User: What is the target here?

Model: It is a bacterial protein containing a cro/C1-type helix-turn-helix domain.

User: Where does the binder sit on it? The target sequence is: MTVAHKPRLTEELLNRLLATDKIDAYLNEEHIVDHDLTDYLRALLDTHDLKRAAVARESGLNATVVYDIFSGKSRPGRDHAIMLSIGLNCDLRETQRLLRLAGVSELWCKQRRDAIIIWCIEHGFDLAATDDELQRLGERPLLQSK
The starting design, a 68-residue minibinder, is: SKEELRRLLERFRRMVERLRNRYKRLVRKLRKHVKNPEERRRKMREFRRFARRLFRYFYEELIEILRQ

Predicted complex (target, then binder):
């Protein structure tokens, strides 16, 4: 027999939170950990039919860095998140959600560097092609960004 | 220059696979979520435009290598 653990209802979790004497106890007992980014990244692998190794290659990020991000051991900075979205072959909508879940600012079409990146993402450019356009137009490339 | 051409062709093959992956996802999304035929045609036109620009990008990269 397979034991299925269903998530607690939102209302039930809220009531537990409001009743707790110490916030630490609630967080530990319910195992509250922010999995939104890592869950989305794994969903993208599945829906895009990709493996983490291919994502690392196409993103230009070190494989260890990519694996750490996917496991939740580290969070990407903004440029690394953009590179990751390119490696995942994301469209703009997927890229913006990934950036939001990573806790960094979304791309904004009124910002020059961002507009170039948006255009490249929507045209399916890989990292090298995107960096070519950034450099050609006098903007800082994604690869080797801090 | 032969090595540069080989690397470009390998990159091109990978980018074609990226394009194919995007096409499959677009078709799946349109079948499940977009019922308006006019909107479907618009999305397909957008996809064709981006595919043409991708191939133009590769053509220009090829020319750049050959001009060396």
């Amino acid at each position: 027999m397979t034991v299925a653990h269903k998530p607690r209802l939102t209302e039930e979790l809220l009531n537990r939170l409001l009743a707790t004497d110490k916030i630490d106890a609630y967080l530990n007992e319910e195992h509250i950990v922010d999995h939104d980014l890592t869950d989305y990244l794994r969903a993208l692998l599945d829906t895009h039919d990709l493996k983490r190794a291919a994502v690392a290659r196409e993103s230009g990020l070190n494989a260890t860095v990519v694996y750490d991000i996917f496991s939740g051991k580290s969070r990407p900075g903004r440029d690394h998140a953009i590179m990751l979205s390119i490696g995942l072959n994301c469209d703009l909508r997927e890229t913006q959600r990934l950036l939001r879940l990573a806790g960094v600012s979304e791309l904004w079409c009124k910002q020059r560097r961002d507009a170039i990146i948006i255009w490249c993402i929507e045209h399916g450019f890989d990292l090298a092609a995107t960096d070519d356009e950034l450099q050609r137009l006098g903007e800082r490339p994604l690869l080797q960004s801090k | 220059s032969k090595e540069e051409l080989r690397r470009l062709l390998e990159r091109f093959r990978r980018m074609v696979e990226r394009l194919r992956n995007r096409y499959k996802r677009l078709v799946r999304k349109l079948r499940k979520h977009v019922k308006n035929p006019e909107e479907r045609r618009r999305k397909m036109r957008e996809f064709r435009r981006f595919a043409r620009r991708l191939f133009r990008y590769f053509y220009e990269e090829l020319i750049e290598i050959l001009r060396q």

Model: The binder's two helices face a patch of target helices and loops, around His48, Glu58, Ile86 to Glu94, and Trp119 to Glu133. Every structure and every effect on binding described here is computed, not measured.

User: What happens with R22L and E61R?

Model: They are predicted to weaken binding greatly, and no reliable pose emerges. In the starting design, the binder's Arg22, on helix 1, hydrogen-bonds to the target's Asn89 and the backbones of Cys90 and Ile121, which a leucine side chain cannot do. That loss may outweigh any relief from removing helix 2's Glu61, which lies near the target's like-charged Asp132.

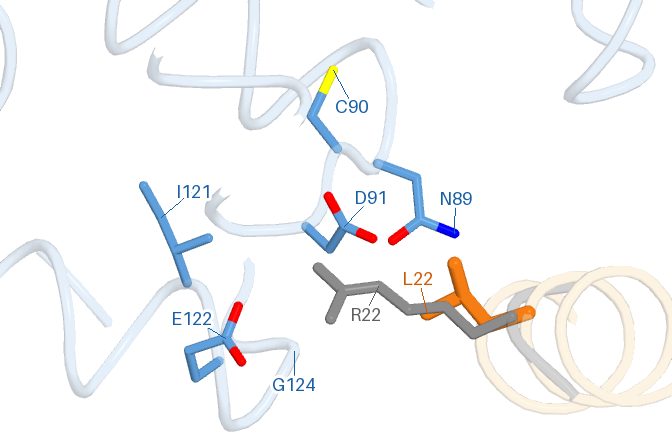
R22L near target Asn89, Cys90 and Ile121, with the old side chain gray, the new one orange and target residues blue. Throughout, dashed lines are the polar contacts of just the one model drawn; the description keeps to bonds found in a majority of the models.

User: How about F50K with E60R, both on helix 2?

Model: This variant comes out far ahead in the prediction and becomes the working design. Phe50 rested against the target's His123 and Gly124; Lys50 still touches His123 and adds a salt bridge to Glu122. That charge pairing is a plausible reason, although Arg60, which makes no lasting contact, could also contribute.

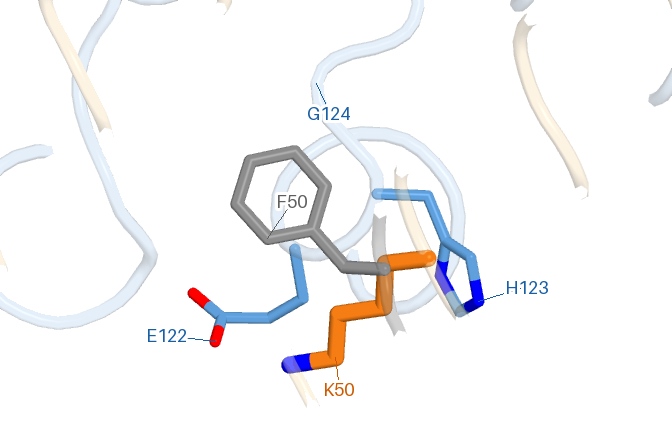
F50K beside target Glu122, His123 and Gly124.

User: And R14E with L54F?

Model: Predicted binding is much weaker, with no trustworthy pose. The binder's Arg14, on helix 1, lies near the target's Arg57 but forms a salt bridge with Glu58, which glutamate would probably repel. Leu54, on helix 2, packs against the target's Phe125, where a bulkier ring may not fit.

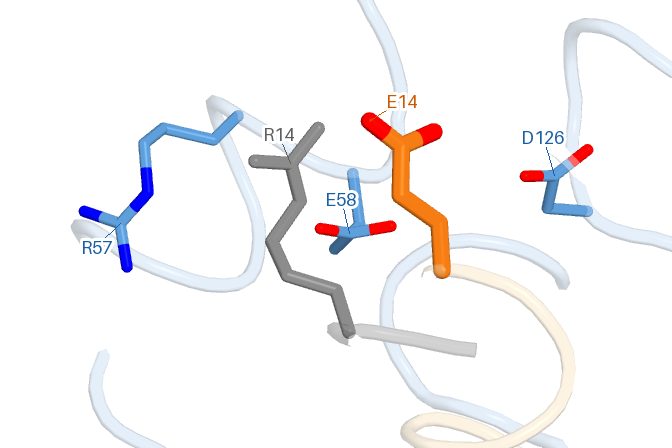
R14E near target Arg57, Glu58 and Asp126.

User: What do N21R, H33E and K50G do?

Model: Together they fall far behind in the prediction. Gly50 loses the salt bridge to the target's Glu122, and glycine also tends to destabilize helices. On helix 1, Asn21 hydrogen-bonded to the target's His48 backbone, whereas Arg21 finds no steady partner in this variant. Position 33 stays off the interface, and the mutations' separate effects are unknown.

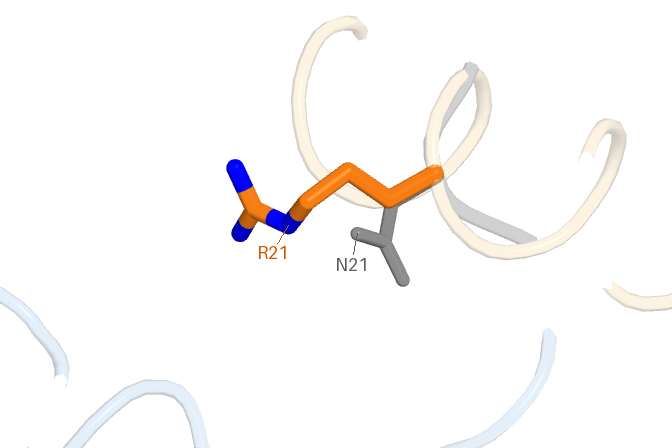
N21R, with no target residue close enough to draw.

User: What about R14K and Y57Q?

Model: The pair is predicted to weaken binding sharply, leaving the pose uncertain. Lys14 keeps the charge that pairs with the target's Glu58, but has less reach than arginine. On helix 2, Tyr57 packs against the target's Ala129 and hydrogen-bonds to Asp132, and glutamine may be too small to replace its ring.

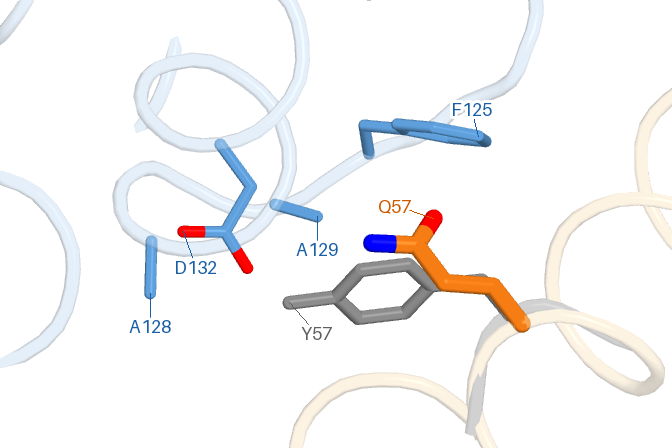
Y57Q near target Phe125, Ala129 and Asp132.

User: Suppose the mutations are R14I, R25Y and K50R.

Model: The variant comes out far behind, without a dependable predicted pose. Ile14 cannot pair with the target's Glu58. The binder's Arg25, on helix 1, lies against the target's His48 and hydrogen-bonds to the Asn89 backbone, a geometry tyrosine probably cannot copy. Arg50 keeps its charge, but cannot be judged separately.

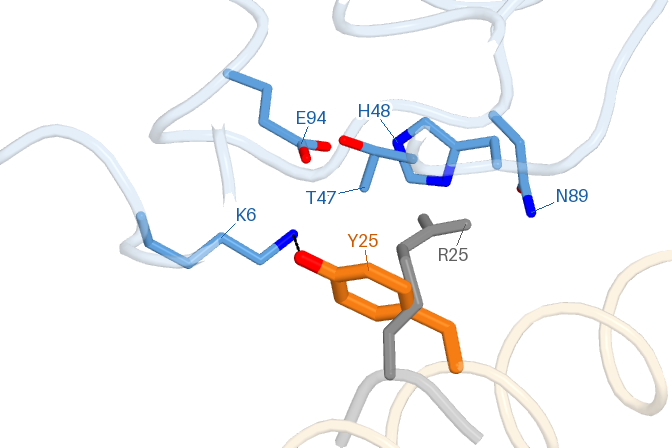
R25Y near target Thr47, His48, Asn89 and Glu94.

User: How do R18H and L54Y fare?

Model: They are predicted to bind much more weakly, and the binder cannot be placed reliably. Its Arg18, on helix 1, packs against the target's Asn89 and hydrogen-bonds to the backbones of Ile86 and Phe125. Histidine is probably too short to span those sites, while Tyr54 may crowd the target's Phe125.

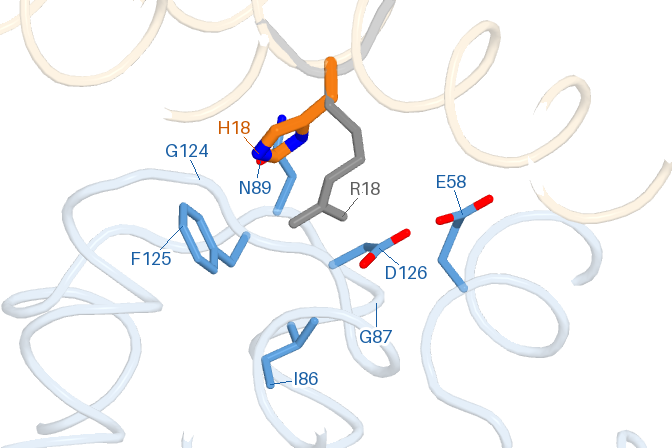
R18H near target Ile86, Asn89 and Phe125.

User: And R18S, N21V and R25T, all on helix 1?

Model: Binding is predicted to weaken greatly, with no convincing pose. The original side chains hydrogen-bond to the target's backbone at His48, Ile86, Asn89 and Phe125. Serine and threonine likely fall short of those partners, and valine's side chain cannot hydrogen-bond.

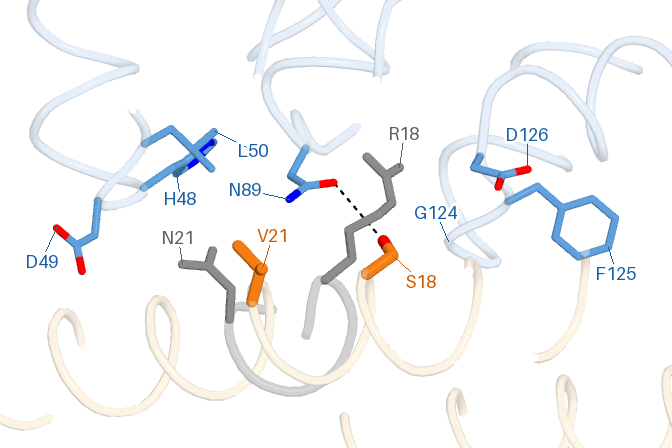
R18S and N21V near target His48, Asn89 and Phe125.

User: What does Y23L with K50S give?

Model: It lands far behind in the prediction and yields no reliable pose. Ser50 cannot form lysine's salt bridge to the target's Glu122. Tyr23, on helix 1, has no steady target contact, so any effect there may act through the binder's own fold.

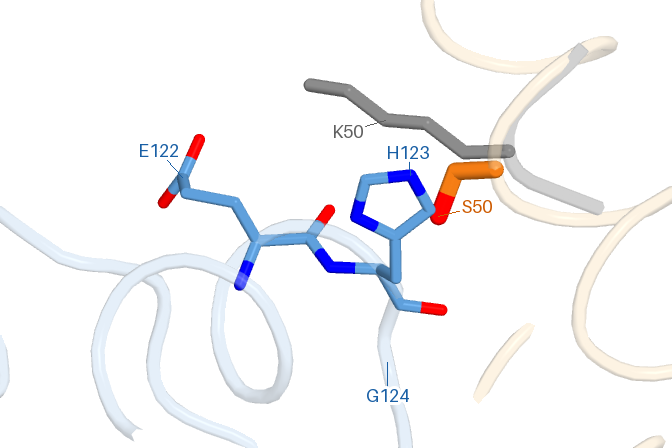
K50S near target Glu122, His123 and Gly124.

User: What about K50L and R53I, on helix 2?

Model: A large loss of binding is predicted, and the pose is unresolved. The binder's Arg53 lies against the target's Trp119 and His123 and hydrogen-bonds to the latter, while Lys50 pairs with Glu122. Hydrocarbon side chains could still pack there, but would give up both polar interactions.

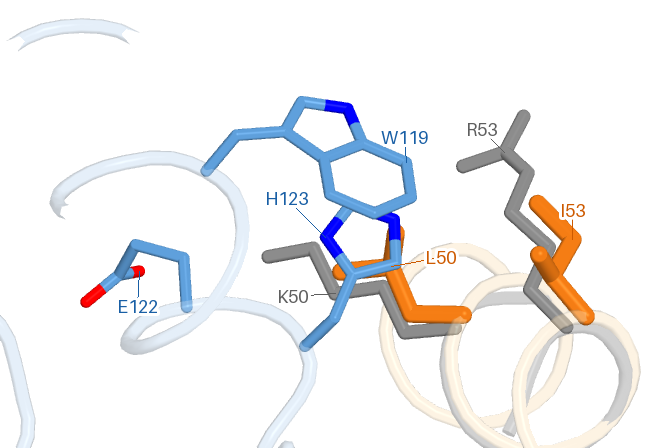
K50L and R53I near target Trp119, Glu122 and His123.

User: How about R22N with R25K?

Model: This variant is predicted to bind far more weakly. Both arginines hydrogen-bonded around the target's Asn89, and neither replacement holds a steady contact. The binder's Arg18 and Asn21 also lose hydrogen bonds, which suggests that these helix 1 residues support one another.

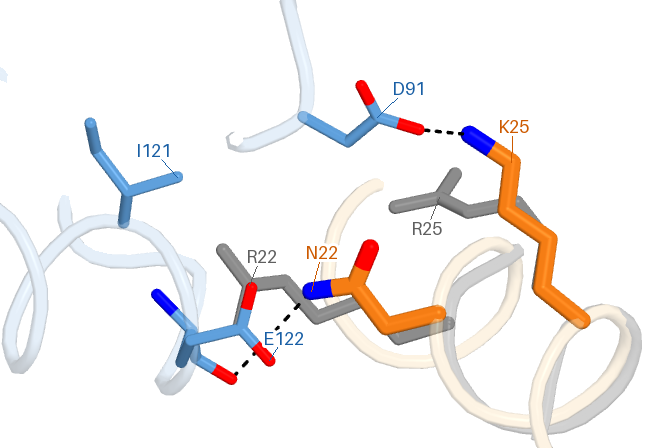
R22N and R25K with target Asp91, Ile121 and Glu122.

User: What happens with E4A, L19H and R49E?

Model: They are predicted to strengthen binding, and the working design now includes them. Positions 4 and 19 on helix 1 and 49 on helix 2 have no steady target contact before or after. The binder's Lys29 no longer sits close to the target's like-charged Arg93, but the contacts offer no clear explanation.

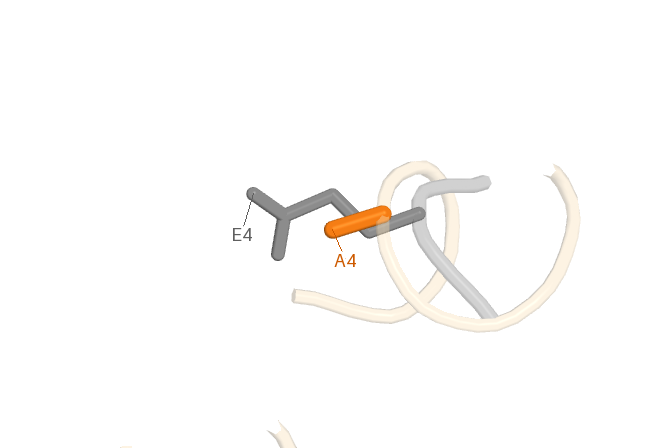
E4A, with no target residue within drawing range.

User: And R11M, R14L and R18Q?

Model: The prediction puts them far behind, with no credible pose. The binder loses the charges for Arg11's salt bridge to the target's Asp126 and Arg14's to Glu58. Gln18 can hydrogen-bond, but may not reach the target's Ile86 backbone as arginine does.

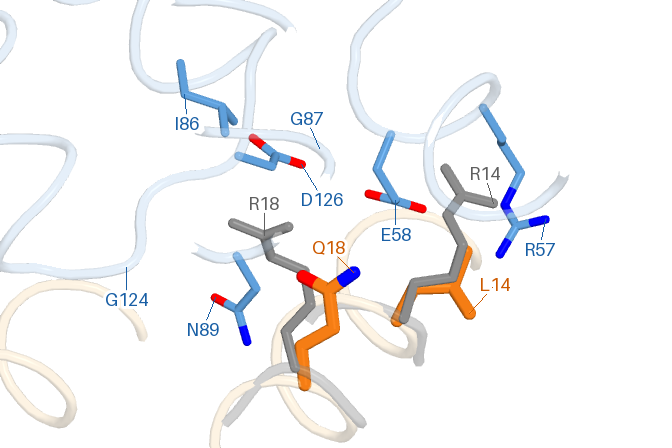
R14L and R18Q near target Glu58, Ile86, Asn89 and Asp126.

User: What about N21R with L54M?

Model: This pair is predicted to bind more tightly and is carried into the working design. Arg21 hydrogen-bonds to the target's backbone at both His48 and Asp49, where asparagine reached only His48. Met54 gives up leucine's packing on the target's Gly124 and Phe125 and only grazes His123. The pose shifts, taking the binder's Arg11 from the target's Asp126 to Phe125, Ala129 and Asp132. Since N21R also appeared in a variant that fell behind, its effect may depend on the accompanying mutations.

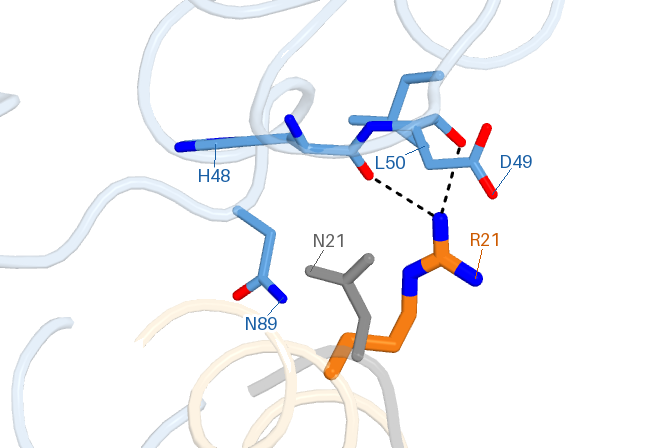
N21R beside target His48, Asp49, Leu50 and Asn89.

User: How do R14L and R18K compare with that?

Model: They come out behind in the prediction. Leu14 loses arginine's salt bridges to the target's Glu58 and Asp126. Arg18 hydrogen-bonded to the backbones of the target's Ile86, Gly124 and Phe125, and Lys18 keeps only Gly124 as the pose shifts. Lysine's single amino group probably cannot bridge the way arginine's broad guanidinium does.

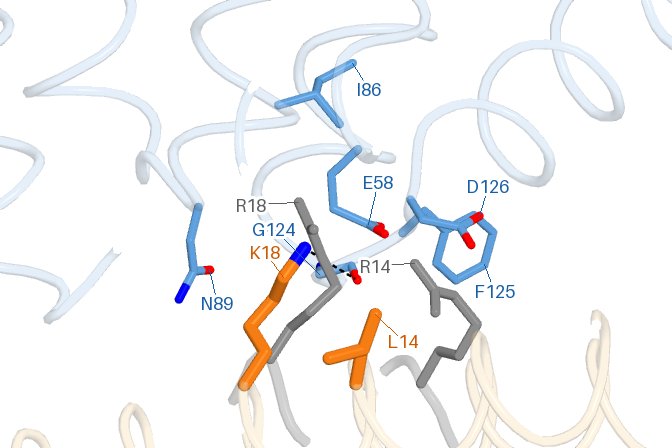
R14L and R18K near target Glu58, Ile86, Gly124, Phe125 and Asp126.

User: And R18G with R22K?

Model: Modelled binding weakens greatly. Gly18 keeps no steady target contact. Lys22 touches the target's Asn89 and hydrogen-bonds to the Gly124 backbone, but loses arginine's bonds to Asn89, Cys90 and Ile121. The binder shifts, and its Arg21 pairs with the target's Glu58 in place of Arg14, apparently without making up the loss.

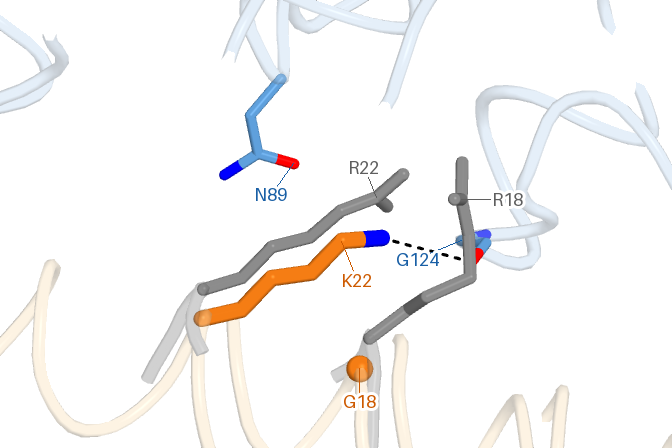
R18G and R22K with target Asn89 and Gly124.

User: What do R11K and R18Y do?

Model: They are predicted to weaken binding by a wide margin, in a shifted pose. Lys11 retains the salt bridge to the target's Asp132, but loses the one to Glu133 and the packing on Phe125 and Ala129. Tyr18 lies against the target's Glu58, Phe125 and Asp126 without arginine's hydrogen bonds, suggesting that bulk alone is insufficient.

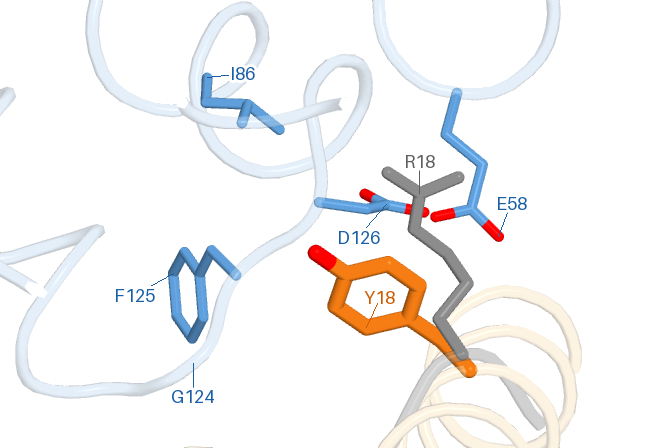
R18Y near target Glu58, Phe125 and Asp126.

User: How about R18K, K29V and M54A?

Model: The variant trails far behind in the prediction. The pose moves, and Lys18 pairs with the target's Glu58, abandoning arginine's backbone hydrogen bonds. Val29 removes a positive charge near the target's Arg93 and packs on Thr47 and His48, while Ala54 touches His123. These gains do not seem to compensate.

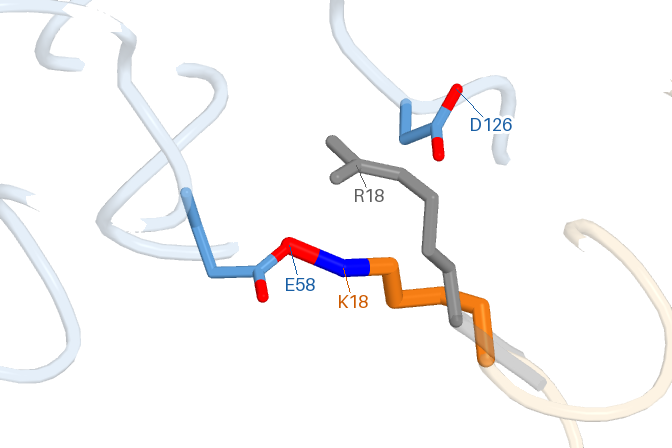
R18K near target Glu58 and Asp126.

User: And R13E with R53A?

Model: Much weaker binding is predicted. Position 13, on helix 1, has no steady target contact either way. Arg53 only brushed the target's His123, whereas Ala53 packs on Trp119, His123 and Phe125, so local contacts do not explain the result. One possible cost is that the binder's Arg11 loses its hold on the target's Phe125, Ala129 and Glu133.

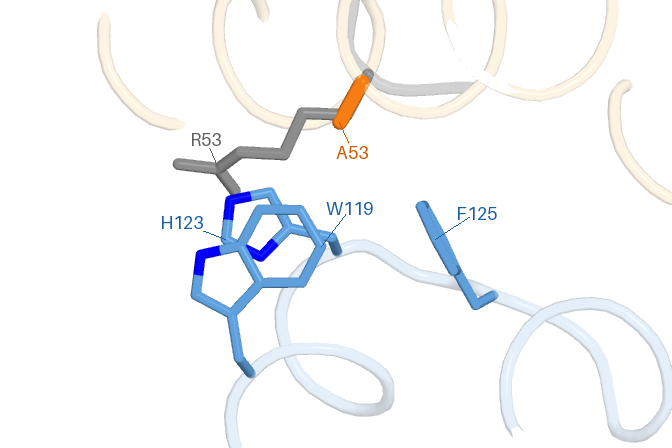
R53A near target Trp119, His123 and Phe125.

User: Which design is best overall?

Model: It is the working design with E4A, L19H, N21R, R49E, F50K, L54M and E60R. It is predicted to bind far more tightly than the start, with a confidently modelled interface. Its sequence is: SKEALRRLLERFRRMVERHRRRYKRLVRKLRKHVKNPEERRRKMREFREKARRMFRYFYRELIEILRQ

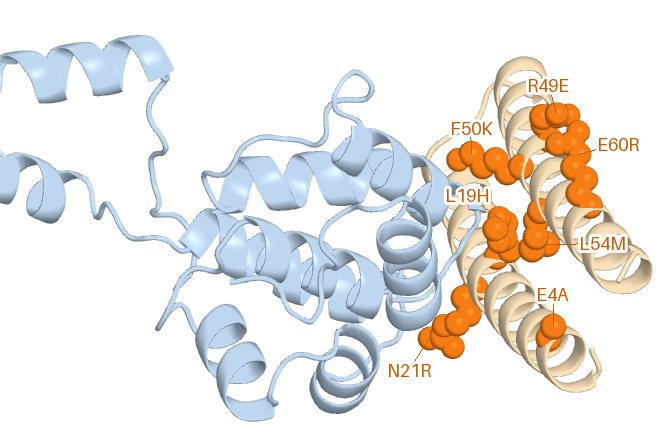
The final complex, with the target pale blue, the binder pale orange and side chains that differ from the start as orange spheres.

User: So what does this target want from a binder?

Model: The predictions favor a row of arginines along helix 1. The binder's Arg18 and Arg22 hydrogen-bond to the target's Asn89 and to exposed backbone at Ile86, Cys90, Ile121, Gly124 and Phe125. Arg21, Arg25 and Arg28 engage the target's Thr47 to Asp49, with Arg25 also reaching Glu94. Arg11 pairs with the target's Asp132 and Glu133, and Arg14 with Glu58 and Asp126.

On helix 2, they favor lysine at position 50, facing the target's Glu122, and tyrosine at 57, against Trp119 and Phe125. The binder's Met15 and His19 add packing on the target's His123.

They disfavor replacing the arginines at 11, 14, 18, 22 and 25, even with lysine, as well as small or hydrophobic residues at 50, aromatic rings at 54 and losing Arg53. Because every variant combines mutations, these preferences are inferred from patterns, and none is established for a single position alone.